# Side-chain edits in an antibody Fv modelled against an acylphosphatase

The site on this acylphosphatase from Thermogymnomonas acidicola poses a mixed chemical problem. Arginines sit among exposed hydrophobic side chains, loop backbone and a few acidic groups, so a binder must cover greasy surface while accommodating charge right beside it. Structures and outcomes alike were computed, so every statement about binding here is a prediction.

Target sequence: MGMKSYRVRFFGRVQGVNFRRSTADMARRLGVRGWVMNMPDGSVEALLQGPEERVRELVDYCRTSIRLASVTRVQLEEVEAEEFMDFTVRL

Starting Fv: VH: EVQLQQSGAEIVRSGASVKLSCAASGFIGKRVYYHWVKQRPEQGLEWIGWILPKFGKTAYAPKFQGKATMTADTSSNTAYLQLSRLTSEDTAVYFCNGVIKLPDDGIETYWGQGTTLTVSS VL: DVLMTQTPLSLPVSLGDQASISCRSSQSLQLDEDIHMLEWYLQKPGQSPKLLIYKASNRYSGVPDRFSGSGSGTDFTLKISRVEAEDLGVYYCFQTLEEPDTFGGGTKLEIK

Numbering is sequential along each chain. Binder residues are marked heavy or light, and all others belong to the target.

In the starting model, heavy F55 and heavy K57 lay against the target's helical residues M26 and Y61. Target R67 was surrounded by heavy Y33, W50 and K101 and formed salt bridges with light E99 and D101. Target R13 paired with heavy D105 and rested against light L31 and I35. Each candidate was made from the best design so far, the incumbent, and compared with it.

## Light D32E

Light D32E left predicted affinity about level, and the incumbent stayed. In CDR-L1, the aspartate had only grazed target R13, whereas the longer glutamate packed against it. The extra reach brought no evident benefit.

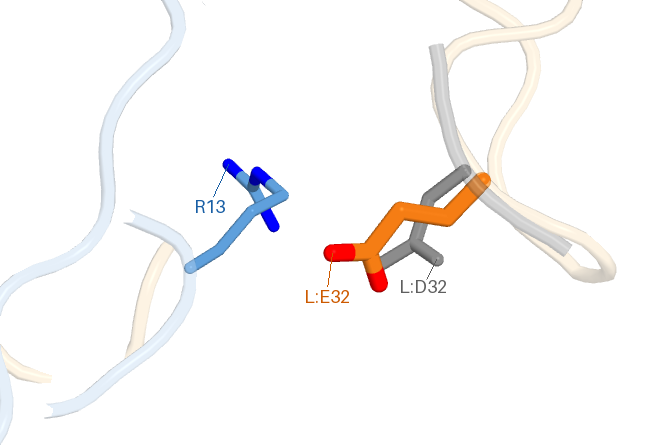
Light D32E beside target R13, with the old side chain in gray, the new one in orange and the target in blue. The close-ups each come from a single predicted structure, whose polar contacts are dashed; the description keeps to bonds found in a majority of the models.

## Heavy W50D/light L31R

Heavy W50D/light L31R ranked far lower and was discarded. In CDR-H2, the aspartate replaced tryptophan packing on target R67 with a salt bridge. In CDR-L1, the arginine kept the leucine's contacts with V17 and L68 and hydrogen-bonded to the L68 backbone, but put positive charge next to R13. Lost aromatic cover or charge repulsion may have outweighed the new polar contacts, though neither edit was tested alone.

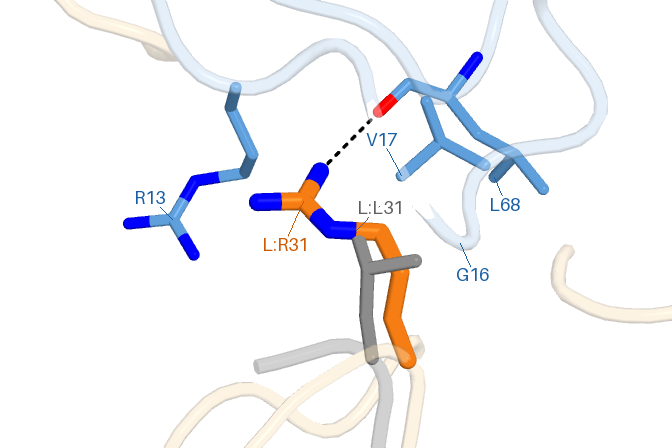
Light L31R with target R13, G16, V17 and L68.

## Heavy L52T

Computed binding went down with heavy L52T, which was not kept. The CDR-H2 leucine had brushed target Y61 and S65, and the threonine brushed only S65. Heavy K30 gained a salt bridge to D60, but heavy Y33 lost its hydrogen bond to the S65 backbone, heavy G56 its bond to R29, and heavy K57 its packing on M26. The leucine may therefore have helped to position its neighbours.

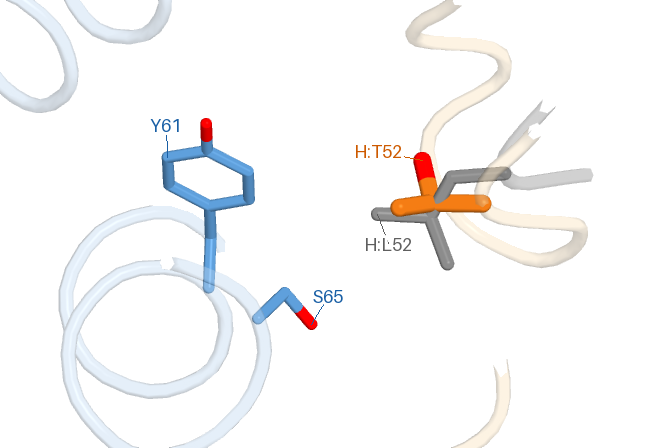
Heavy L52T near target Y61 and S65.

## Heavy L52F/F55L

Predicted affinity fell with heavy L52F/F55L, and the incumbent stood. The new ring at heavy 52 packed on target Y61 and S65, which heavy F55 had covered. Heavy L55 kept M26, packed on R29 and took over the backbone hydrogen bond to R29 from heavy G56. Heavy K57 left M26 and Y61 for a salt bridge with D25. Moving the ring within CDR-H2 apparently gave a poorer fit to the helices, although the edits' separate effects are unknown.

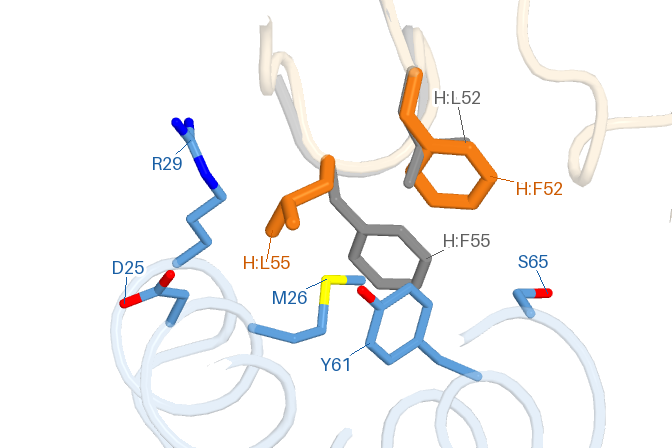
Heavy L52F/F55L with target D25, M26, R29, Y61 and S65, the old binder laid onto the new pose.

## Heavy Y33R

Heavy Y33R ranked higher and became the incumbent. Like the tyrosine, the CDR-H1 arginine hydrogen-bonded to the backbone of target S65 and packed on R67. It also brought like charges together, and heavy W50 lost its packing on R67, so the contacts do not explain the gain. Arginines can stack when nearby carboxylates offset their charge, and light E99 and D101 may have allowed that here.

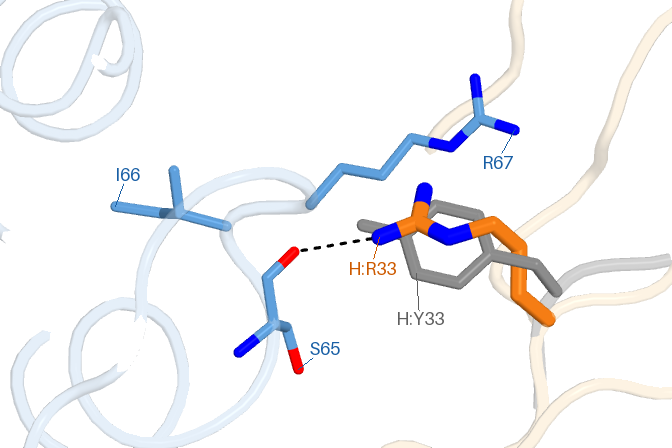
Heavy Y33R beside target S65, I66 and R67.

## Heavy R31K/K57L

With heavy R31K/K57L, predicted affinity rose, and both edits were carried forward alongside heavy R33. In CDR-H1, heavy R31 had sat near the like-charged target R63, whereas the lysine formed a salt bridge with D60 and still packed on T64. In CDR-H2, heavy K57 had similarly been close to R29. The leucine packed on that arginine while retaining M26 and Y61. Heavy K101 lost a hydrogen bond to the I66 backbone. Both edits plausibly eased repulsion, but neither can be credited alone.

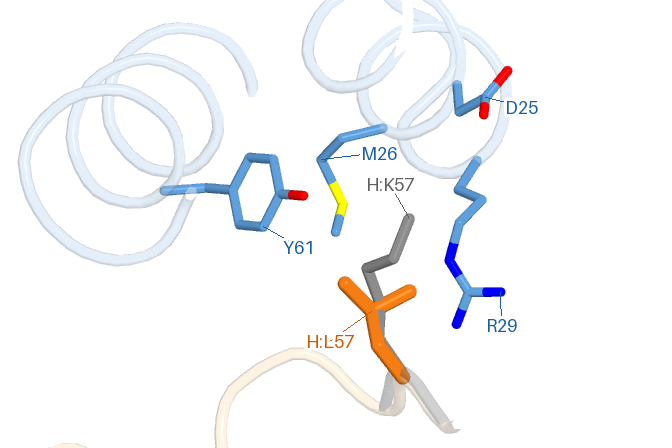
Heavy K57L with target D25, M26, R29 and Y61.

## Light D32E

On the new incumbent, light D32E again ranked about the same and was not adopted. As before, the glutamate turned a glancing contact with target R13 into packing, suggesting that either acid suited this position.

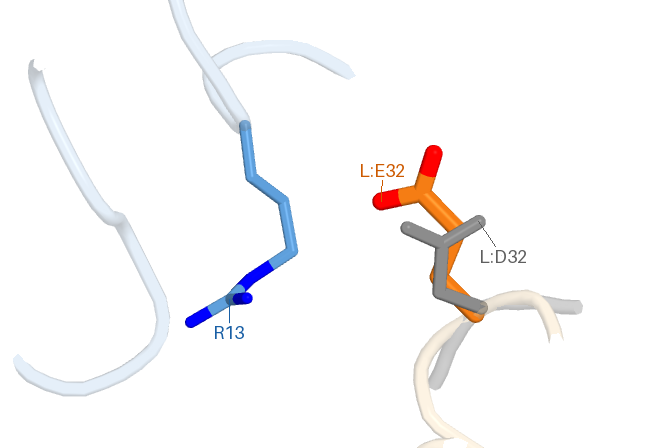
Light D32E next to target R13.

## Heavy H35D/light T96Y

Computed binding went down sharply with heavy H35D/light T96Y, and the pair was dropped. In CDR-H1, the aspartate only skimmed target R67, as the histidine had. In CDR-L3, the tyrosine packed on R67, where the threonine had lightly touched R67 and L68. Heavy L52 gained packing on Y61, but heavy R33 lost its hydrogen bond to the S65 backbone. The ring may have crowded the pocket around R67, or the acid may have been poorly accommodated.

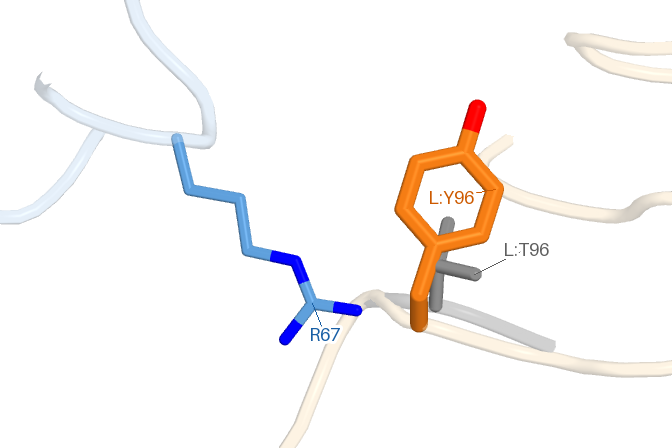
Light T96Y beside target R67.

## Light D32E/I35L

Light D32E/I35L made no appreciable difference to predicted affinity, so the incumbent remained. Light E32 now both packed on target R13 and formed a salt bridge with it, and light L35 packed there as the isoleucine had. With heavy D105 already available to pair with R13, another acid may have had little to add.

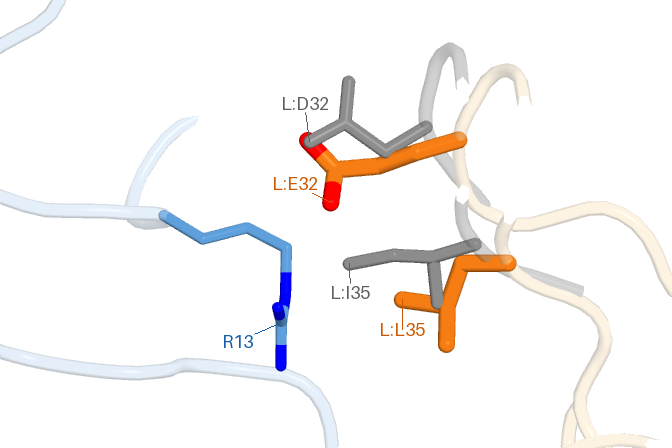
Light D32E/I35L around target R13.

## Heavy D105T

Heavy D105T ranked lower and was set aside. The CDR-H3 aspartate had formed a salt bridge with target R13 and packed on S70, while the neutral threonine kept only a faint contact with S70. Heavy K101 shifted a hydrogen bond from the backbone of R67 to that of I66. Light D32 picked up a salt bridge to R13, which evidently did not compensate, suggesting that the acid's location mattered.

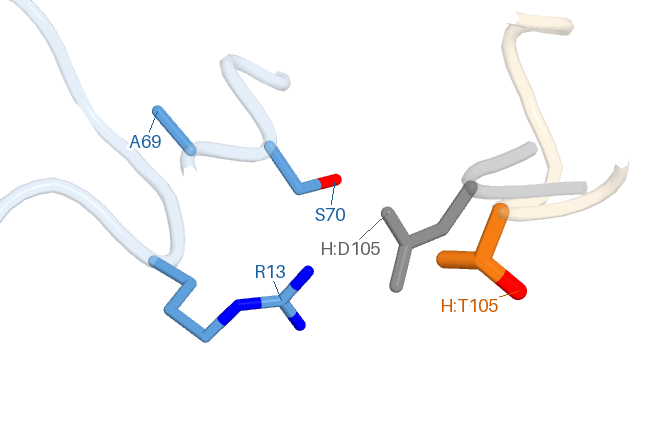
Heavy D105T with target R13, A69 and S70.

## Heavy I28T

Computed binding held steady with heavy I28T, which was not retained. Neither side chain at this CDR-H1 position made a consistent target contact, so the added polarity probably had little to act on.

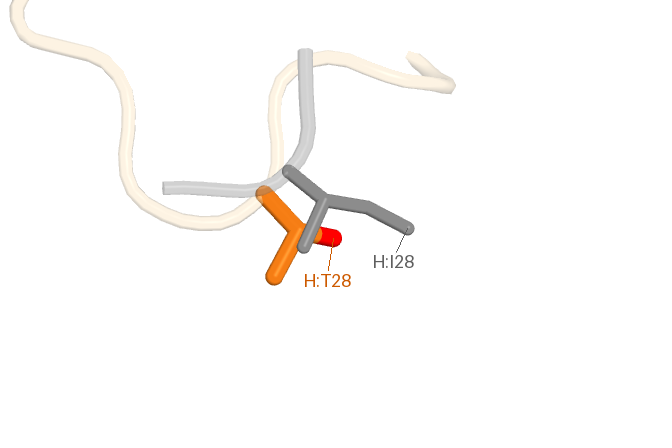
Heavy I28T, with no target residue close enough to be drawn.

## Heavy V99E

Heavy V99E ranked roughly level with the incumbent and did not replace it. The CDR-H3 valine had no stable target contact. The glutamate came just within reach of target R67 but formed no salt bridge, which may be why its complementary charge went unrewarded.

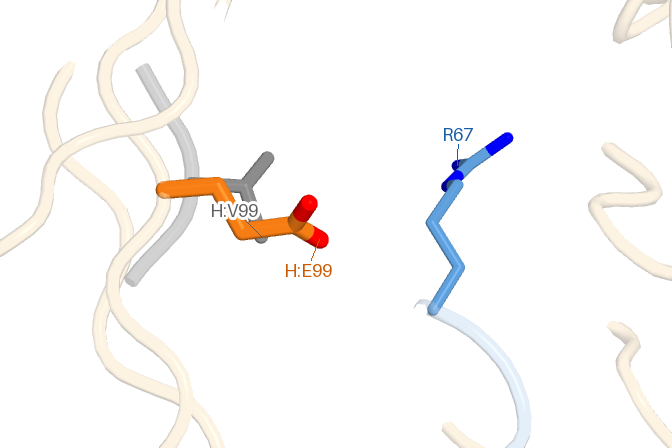
Heavy V99E near target R67.

## Heavy K101W/light I35W

Predicted affinity fell steeply for heavy K101W/light I35W, and the candidate was rejected. Heavy K101 in CDR-H3 had hydrogen-bonded to the backbone of target R67 and A69, despite lying near R13, and light I35 had packed on R13. The candidate could not be placed reliably on the target, so its contacts are unknown. Loss of the lysine's amine or the bulk of either tryptophan could have been responsible.

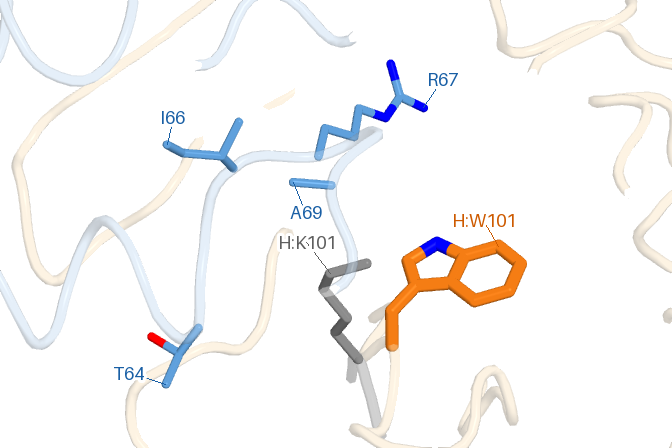
Heavy K101W with target T64, I66, R67 and A69, the variant laid onto the earlier design's pose.

## Light I35D

Light I35D lowered computed binding and was not kept. The aspartate exchanged the isoleucine's packing on target R13 for a salt bridge, and light D32 formed one too. Since leucine had been tolerated in light D32E/I35L, this position seemed to favor aliphatic cover for the arginine over more negative charge.

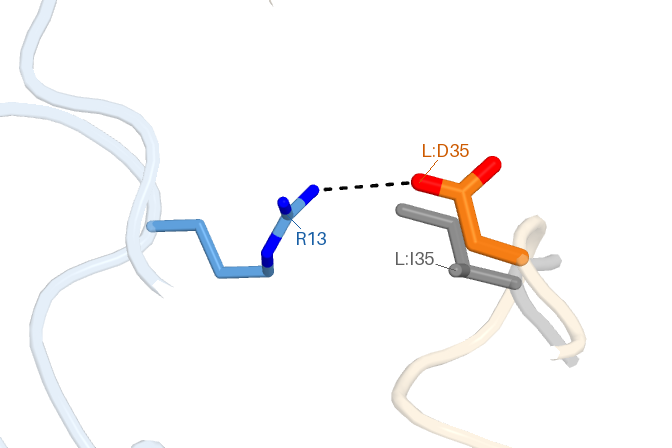
Light I35D beside target R13.

## Heavy H35D/light T96N

Heavy H35D/light T96N ranked below the incumbent, which stayed in place. Light N96 made a backbone hydrogen bond with target R67, where the threonine had made only slight contact, while heavy D35 lost the histidine's marginal contact. Both candidates carrying heavy H35D ranked lower, which casts suspicion on an acid left without a target partner, but that edit was never isolated.

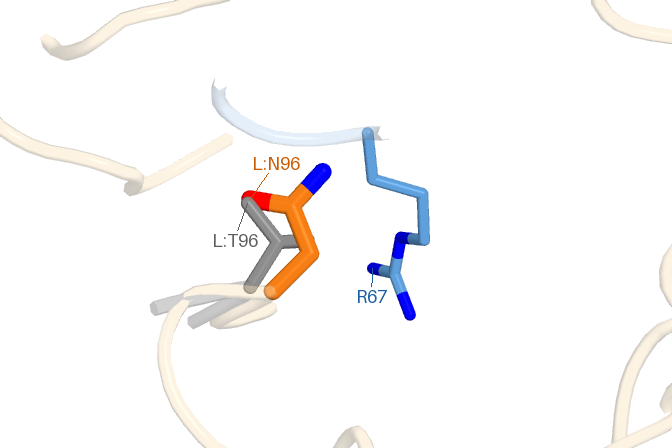
Light T96N next to target R67.

## The resulting design and what the target favors

The best design carried heavy R31K/Y33R/K57L with an unchanged light chain, and it ranked higher than the start. Its interface was predicted with confidence and again included heavy W50 packing on target R67.

Best design: VH: EVQLQQSGAEIVRSGASVKLSCAASGFIGKKVRYHWVKQRPEQGLEWIGWILPKFGLTAYAPKFQGKATMTADTSSNTAYLQLSRLTSEDTAVYFCNGVIKLPDDGIETYWGQGTTLTVSS VL: DVLMTQTPLSLPVSLGDQASISCRSSQSLQLDEDIHMLEWYLQKPGQSPKLLIYKASNRYSGVPDRFSGSGSGTDFTLKISRVEAEDLGVYYCFQTLEEPDTFGGGTKLEIK

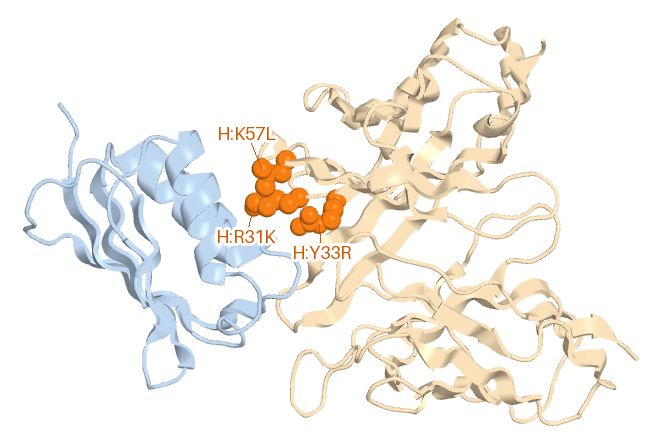
The whole final complex, with the target in pale blue, the binder in pale orange and side chains that differ from the start as orange spheres.

On the target's helices, the predictions favor hydrophobic cover for M26 and Y61, with a ring at heavy 55, leucine at heavy 57 and leucine behind them at heavy 52. Lysine at heavy 31 suits target D60, although its benefit was seen only together with heavy L57.

Around target R67, they favor arginine at heavy 33, in a pocket that retains aromatic heavy W50, acidic light E99 and D101, and heavy K101 as a donor to the target backbone. Those retained residues were either never edited or edited only in pairs, so their individual value is less certain. At target R13, the preferred arrangement is an acid at heavy 105 with aliphatic side chains at light 31 and 35.

The predictions argue against trading packing for salt bridges and against removing the acid at heavy 105. More tentatively, they disfavor an acid at heavy 35, a positive charge at light 31, and bulky rings at light 35, light 96 or heavy 101.